# Nanobody substitutions at the surface of an ADP-ribose pyrophosphatase

The target was an ADP-ribose pyrophosphatase from Bacillaceae.

Target sequence: MVVNEEGDILLVKNPNRGWEFPGGYVDKEETLQHAATREVREESGIEIQVTDLVGVEQISSKRLNVFVFKGRPISGELSLSNETWDVGYFTRGESLSKIKLERYKERLLRCMDEQNTPFLLES

Starting nanobody sequence: QVQLQESGGGLVQAGGSLRLSCAVSGITSNKYLVYWYRQAPGKQRELVAIIWSNGSTYYADSAKGRFTISRDNTKNTVYLQMDNLKPEDTAVYYCNALTGTGSYWGQGTQVTVSS

The predicted pose of the binder on its target:
Amino acid sequence: MVVNEEGDILLVKNPNRGWEFPGGYVDKEETLQHAATREVREESGIEIQVTDLVGVEQISSKRLNVFVFKGRPISGELSLSNETWDVGYFTRGESLSKIKLERYKERLLRCMDEQNTPFLLES
Amino acid sequence: QVQLQESGGGLVQAGGSLRLSCAVSGITSNKYLVYWYRQAPGKQRELVAIIWSNGSTYYADSAKGRFTISRDNTKNTVYLQMDNLKPEDTAVYYCNALTGTGSYWGQGTQVTVSS
């Protein structure tokens, strides 16, 4: 979750999943934080500083672990990638309206509940 | 195990008020957030209000200025005070609690606002 000084949230629009946090798979021999920073840059044009691990989501049926970080923008300008159709900063309310997939909406809600982070969801 | 029970729904005249309650049982801390959503017949469900663990709140535009969400951590209960009710507020109202380890739903309570 990338949050700017205004408290607005960076979202990217995937053609199939809709609006979501920027992110992707960890490459071979890549660290988790490097993958998060790289994916944000590739999908949005924004360089970030990772500040916190805010949660882990296990999806055992897919053999997938999702690591959710918080970061702040440090440089760059919003730009599209081949994988993203739109990008922007949105208020908390706009973000809750734009995110359609329930799991992604609940991820946002948990990330904003700072007293209850880091979260661990096992499924 | 965590369970949610909504109450306080019913029939009310336009301009009236109702207070919904969401009682959270089976939890030993206040480390959870609660949101209310509503679903009218033939419509998609709609977010109404959120209260986070620290007491901060969010209101959808349809609720802003008329509805107030609050929590009593000593009773593990979240309230939705609904004032100046309109016929368009008629729906089933659901509470949902998110913890760091799970998601839990209530069964819903019917609110009907007559003109």

All structures and binding effects described here were computed, and none was tested in the laboratory.

## Contacts along the target's helices

The first candidate changed Y to F at position 35 of the binder (numbered sequentially along the chain), where the CDR1 tyrosine rested against target L109. It ranked far worse than the starting design, which remained the baseline, the best design so far. No reliable pose emerged, and the original contact did not explain why losing a hydroxyl cost so much.

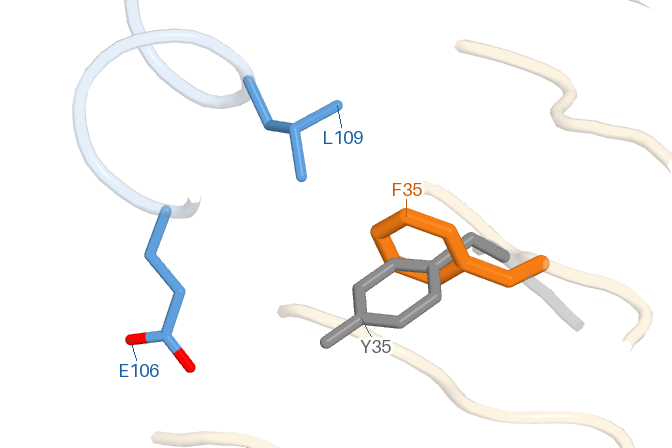
Y to F at binder position 35 is shown with the old side chain in gray, the new one in orange, and target E106 and L109 in blue. Each close-up shows one of several predicted models, with close polar atoms joined by dashes; the text counts only contacts that most of the models share.

Two CDR2 substitutions came next: I to Y at position 50 and S to D at position 53. I50 lay against target L96 and L109, while S53 hydrogen-bonded to target D113 and touched Q115. The pair was predicted to weaken binding greatly, and its placement was uncertain. Crowding by tyrosine or repulsion between the aspartates could have been responsible.

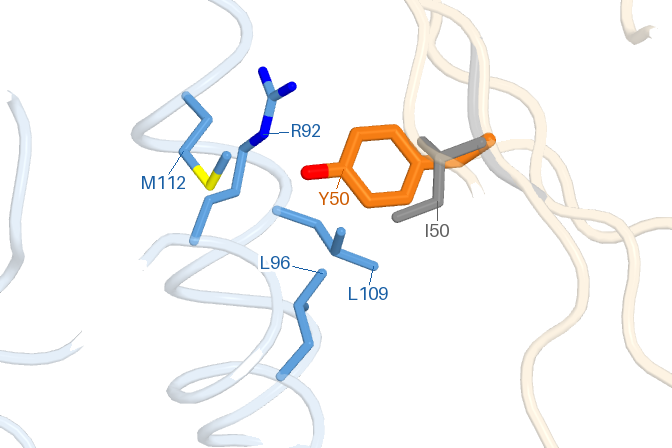
I to Y at position 50, overlaid on the baseline pose, with target R92, L96, L109 and M112.

Changing L to F at position 33 replaced a CDR1 leucine nestled against target L109 and D113. This candidate ranked lower. Its contacts could not be assigned with confidence, but a rigid ring may have fitted poorly in the leucine's space.

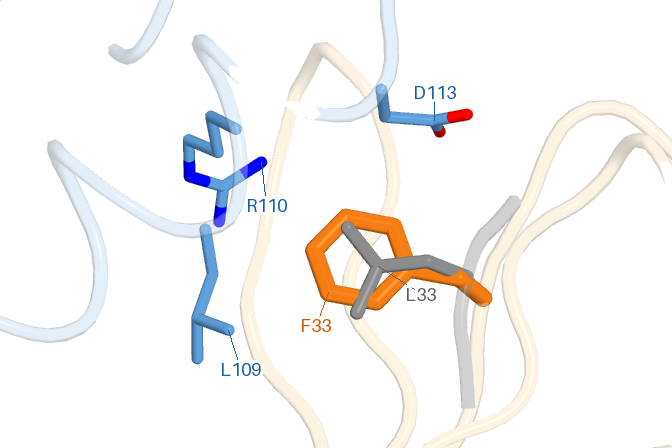
L to F at position 33, with target L109, R110 and D113.

In CDR3, G to H at position 100 was combined with S to P at position 103. G100 shared a backbone hydrogen bond with L120 on a target strand, and S103 hydrogen-bonded to target E106. The combination ranked worse and gave no dependable pose. Proline lacks serine's hydroxyl and restricts the backbone, which may have mattered, although its effect was not isolated.

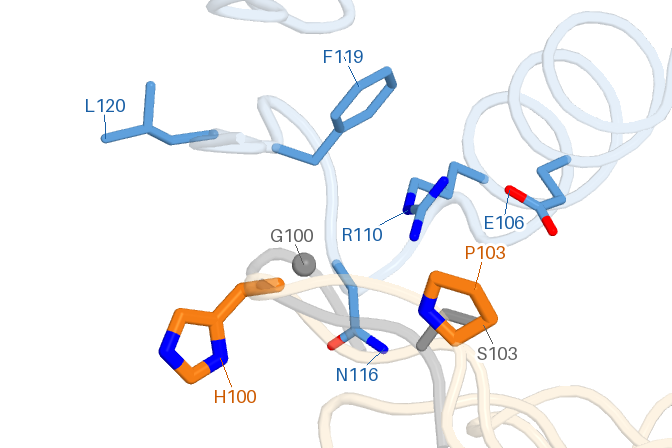
G to H at position 100 and S to P at position 103, with target E106, R110, N116, F119 and L120.

Another candidate paired L to S at position 33 with G to V at position 100, altering the leucine against target L109 and D113 and the glycine bonded to target L120. Predicted binding weakened sharply, with no trustworthy placement. Serine may have given up useful nonpolar packing, or valine's branching may have strained the loop.

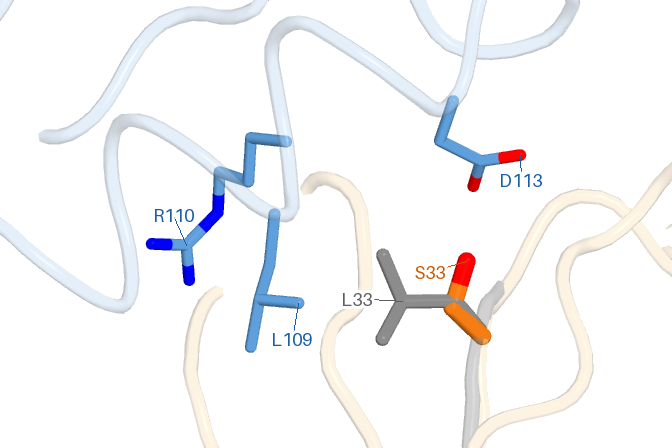
L to S at position 33, overlaid on the baseline pose, with target L109, R110 and D113.

S to E at position 53 was tried alone, replacing the serine that touched target Q115 and bonded to D113 through both backbone and side chain. It ranked far lower. The complex was too uncertain to interpret, but a longer, negatively charged side chain probably made a poor neighbor for the target's aspartate.

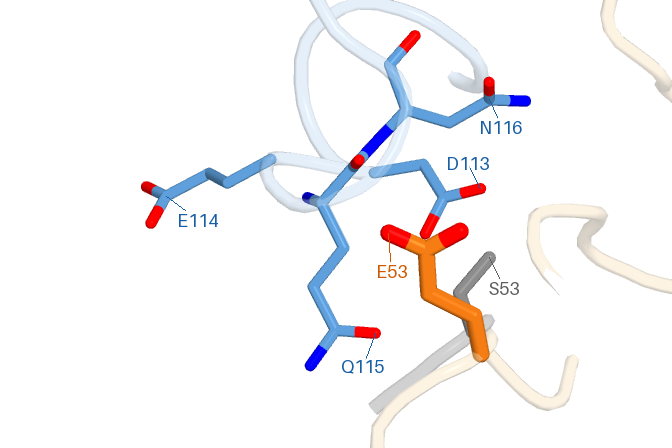
S to E at position 53, overlaid on the baseline pose, with target D113, E114, Q115 and N116.

## CDR3 around target R110

The substitution of L to F at position 98 enlarged a residue that sat against E106, L109 and R110 on a target helix. It was predicted to weaken binding severely. No convincing pose resulted, perhaps because the space beside the helix could not accommodate a broad, flat ring.

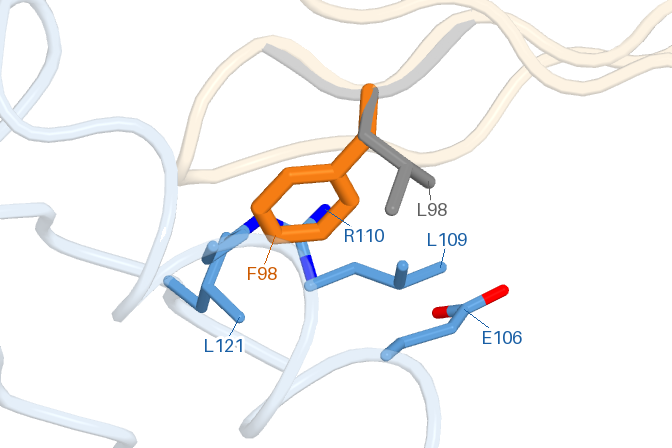
L to F at position 98, overlaid on the baseline pose, with target E106, L109, R110 and L121.

Further along CDR3, G to D at position 102 added an acidic side chain where the glycine backbone hydrogen-bonded to target R110. The candidate ranked better and became the baseline. D102 kept that backbone bond, while new hydrogen bonds linked binder S53 to target N116 and binder S103 to target R110. A negative charge near the arginine may have helped, though no salt bridge was identified. Replacing a flexible glycine could also have steadied the loop.

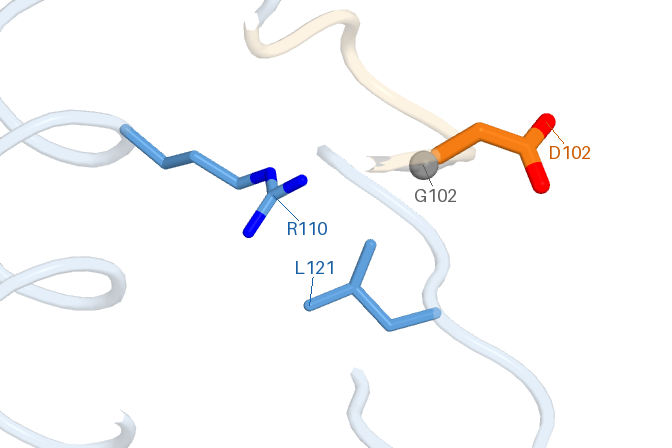
G to D at position 102, with target R110 and L121.

On this baseline, G to L at position 100 accompanied D to W at position 102. The old residues made backbone hydrogen bonds to target L120 and R110, respectively. The result ranked far worse and could not be placed reliably. Added hydrophobic bulk or the loss of the negative charge might have disturbed the loop's fit.

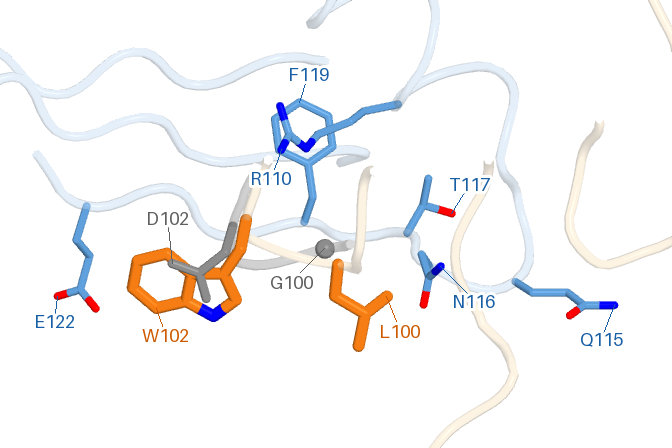
G to L at position 100 and D to W at position 102, overlaid on the baseline pose, with target residues including R110, N116 and F119.

## Target D113, L109 and their neighbors

Next came S to R at position 53, whose serine now hydrogen-bonded to target D113 and N116 and touched Q115. Binding was predicted to weaken greatly, and the pose was unresolved. Although arginine offered a charge complementary to aspartate, it fared poorly like the acidic replacements, suggesting that serine's small size mattered more than charge.

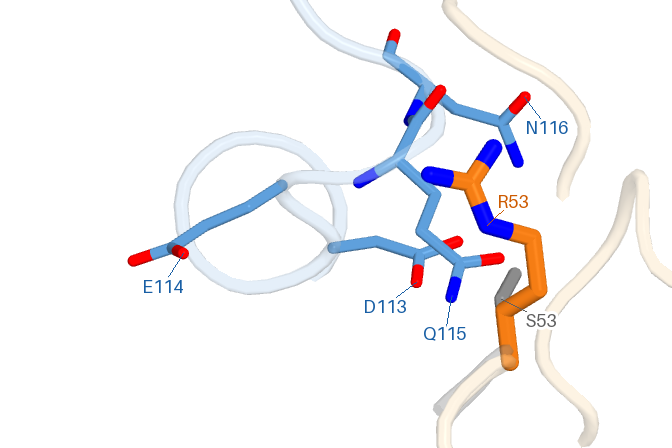
S to R at position 53, overlaid on the baseline pose, with target D113, E114, Q115 and N116.

S to E at position 56 was then paired with L to Y at position 98. S56, in CDR2, had no consistent partner, whereas L98 leaned on target E106, L109 and R110. This candidate ranked much lower, without a credible pose. The earlier phenylalanine result made the ring at position 98 a plausible cause, but the glutamate could have contributed.

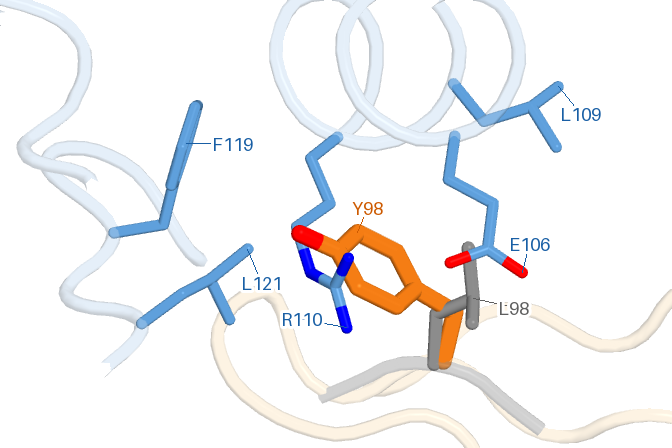
L to Y at position 98, overlaid on the baseline pose, with target E106, L109, R110, F119 and L121.

Y to F at position 35 was tried again, now in a baseline where the tyrosine hydrogen-bonded to target E106 as well as touching L109. Once more it ranked far worse, with uncertain contacts. Losing that bond seemed an incomplete explanation, since the substitution had also fared badly when the bond was absent.

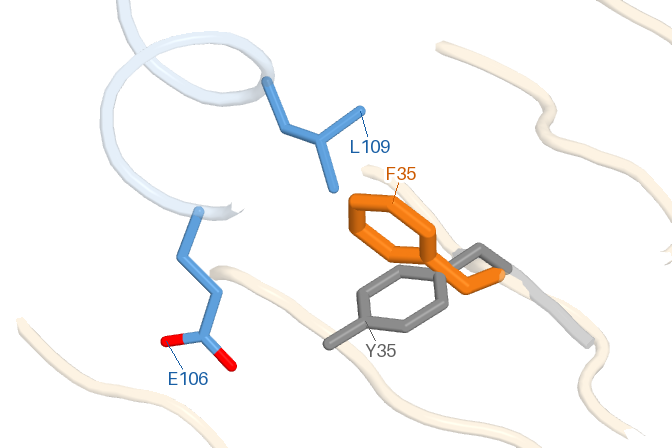
Y to F at position 35, overlaid on the baseline pose, with target E106 and L109.

With L to A at position 98, the side chain touching target E106, L109 and R110 shrank to a methyl group. Modeled binding weakened markedly, and no clear placement emerged. Alanine probably left a gap where the aromatic residues had been too bulky, pointing to a close fit for leucine.

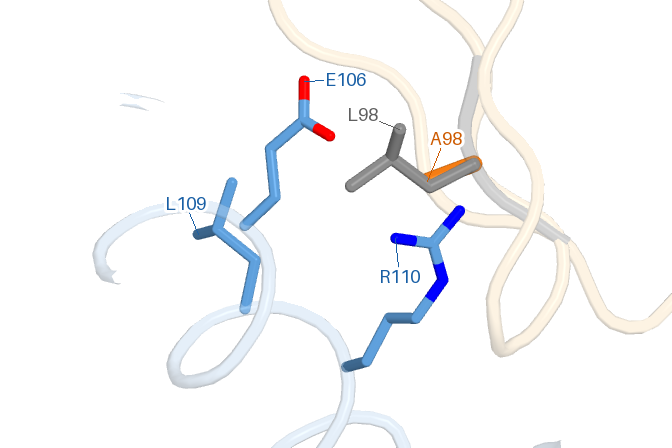
L to A at position 98, overlaid on the baseline pose, with target E106, L109 and R110.

L to I at position 33 moved the branch point of the side chain lying against target L109 and D113. The candidate ranked far lower and lacked a reliable pose. Because these residues are isomers with similar hydrophobicity, shape was the likely difference.

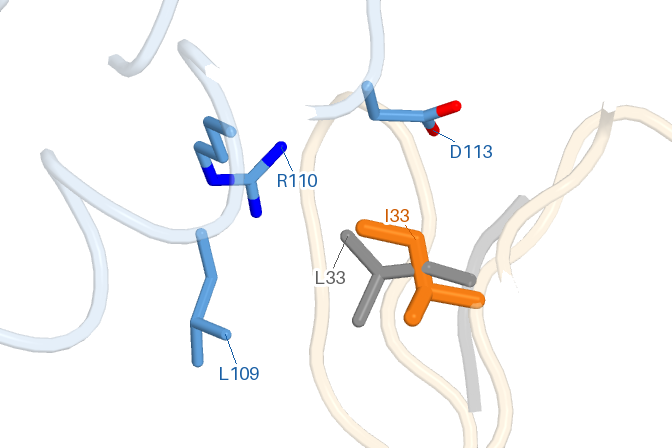
L to I at position 33, with target L109, R110 and D113.

## The helix face and the adjoining strand

The next candidate combined W to F at position 52 with G to K at position 100. In CDR2, W52 covered target L109, M112 and D113 and hydrogen-bonded to the L109 backbone. G100 had only its backbone bond to target L120.

Together the substitutions were predicted to strengthen binding greatly, and both entered the baseline. F52 retained the packing without the hydrogen bond. K100 kept its backbone bond and also lay against target N116 and F119, while binder S53 lost its bond to N116. Lysine's long, flexible hydrocarbon stem may have added useful packing while leaving its charged tip in water. The smaller ring at position 52 may also have fitted better, so neither substitution could be credited alone.

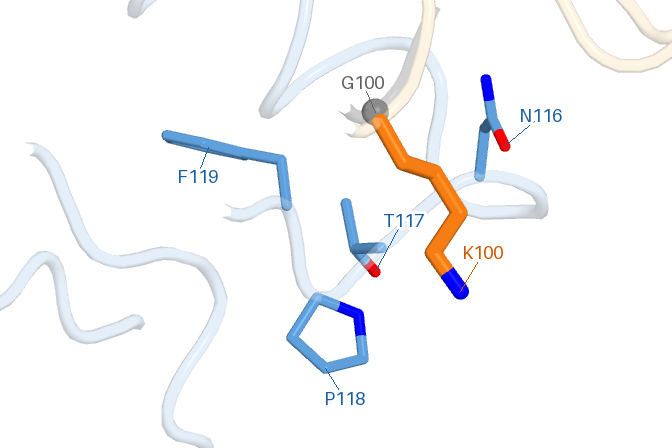
G to K at position 100, with target N116, T117, P118 and F119.

Y to G at position 35 then removed a side chain that by now hydrogen-bonded to target E102 and E106 and touched L109. This candidate ranked higher and was carried forward. G35 made no persistent target contact, and binder S103 lost its bond to target R110, so the contacts did not explain the gain. One possibility was that a ring near the target's glutamates was tolerable only with a polar hydroxyl, and that removing it entirely left room for water or small adjustments.

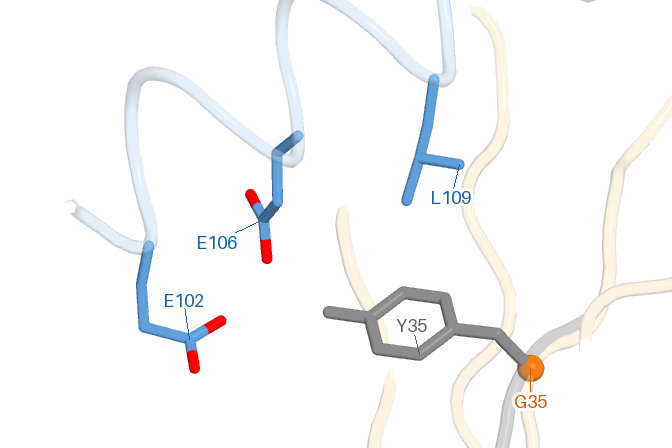
Y to G at position 35, with target E102, E106 and L109.

## CDR1 and CDR2 side chains

In the updated baseline, L to Y at position 33 replaced the leucine still resting on target L109 and D113. It ranked far worse. Y33 touched L109 but no longer packed against D113, suggesting that an aromatic ring could not reproduce leucine's fit across the helix.

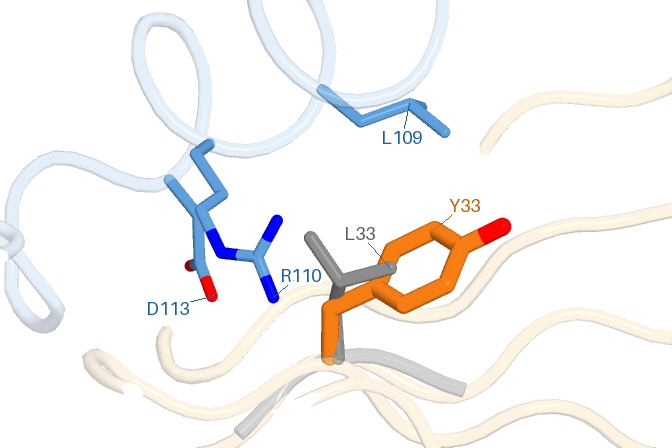
L to Y at position 33, with target L109, R110 and D113.

L to M at position 33 came together with S to N at position 53. The leucine contacted target L109 and D113, and the serine hydrogen-bonded to D113. The pair was predicted to weaken binding substantially. M33 preserved the leucine's contacts, but N53 only grazed target D113, Q115 and N116, and binder F52 lost its packing against D113. Disruption around that aspartate seemed the likeliest cause, although methionine could have shared the blame.

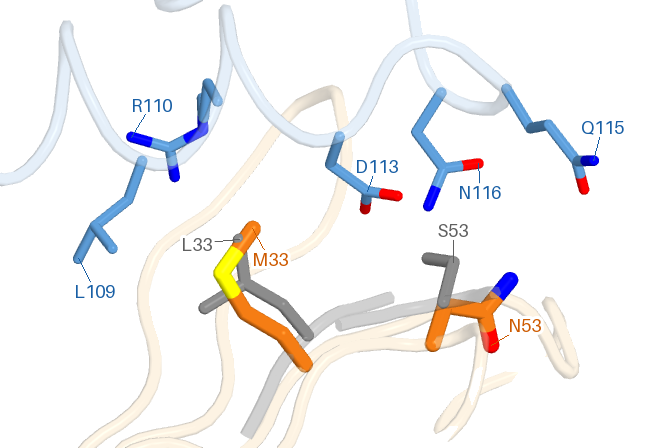
L to M at position 33 and S to N at position 53, with target L109, R110, D113, Q115 and N116.

L to V at position 33 was paired with Y to F at position 58. L33 met target L109 and D113, while Y58 in CDR2 lay over G93 and L96 on another target helix. The candidate ranked lower. F58 kept the tyrosine's contacts, whereas V33 reached only D113. The shorter valine's lost contact with L109 offered a likely reason, though the missing hydroxyl at position 58 was not tested separately.

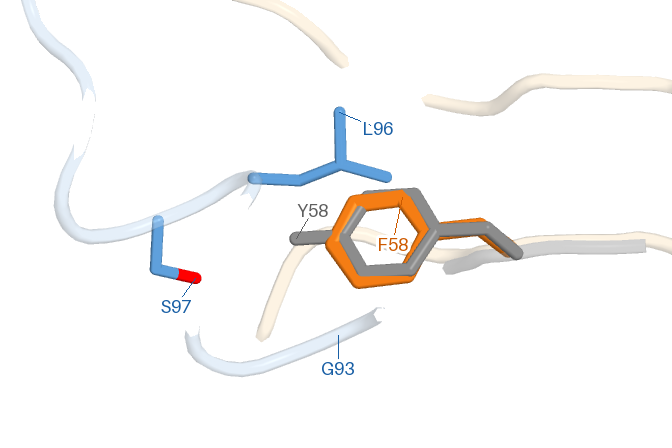
Y to F at position 58, with target G93, L96 and S97.

## The whole interface

The best design carried Y to G at position 35, W to F at position 52, G to K at position 100 and G to D at position 102. It ranked far better than the start, and its interface was predicted with confidence.

Final nanobody sequence: QVQLQESGGGLVQAGGSLRLSCAVSGITSNKYLVGWYRQAPGKQRELVAIIFSNGSTYYADSAKGRFTISRDNTKNTVYLQMDNLKPEDTAVYYCNALTKTDSYWGQGTQVTVSS

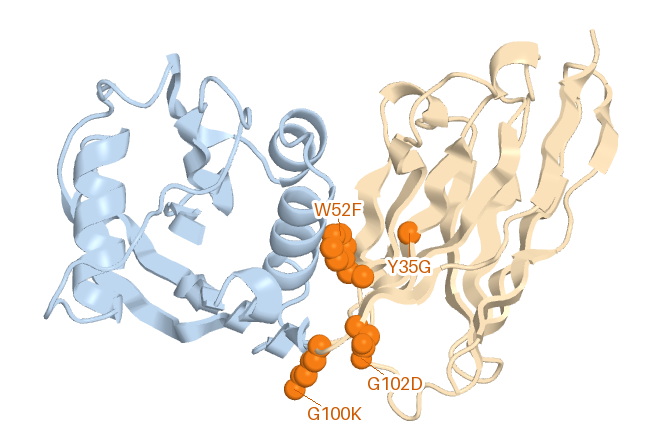
The final complex is shown with the target in pale blue, the binder in pale orange and the side chains that differ from the start as orange spheres.

The predictions favored closely fitted nonpolar side chains around target L109, supplied by binder L33, I50, F52 and L98, with Y58 covering the neighboring helix. Leucine appeared especially well suited to positions 33 and 98, since every candidate that replaced either ranked lower. At position 35, glycine was preferred to tyrosine despite making no steady contact.

Around this core, the models favored a small hydrogen-bonding serine at position 53 facing target D113. They retained backbone bonds from binder K31 to target N116 and from binder T99 to target R110, along with the bond from binder S103 to target E106. Aspartate suited position 102 beside the target's arginine, and a long, flexible lysine at position 100, tested only alongside F52, reached target F119 while keeping the backbone bond to L120.

The predictions argued against aromatic or shortened side chains at positions 33 and 98, larger or charged residues at position 53, and phenylalanine at position 35. Histidine, valine and leucine at position 100 also appeared in lower-ranked candidates, though always with another substitution.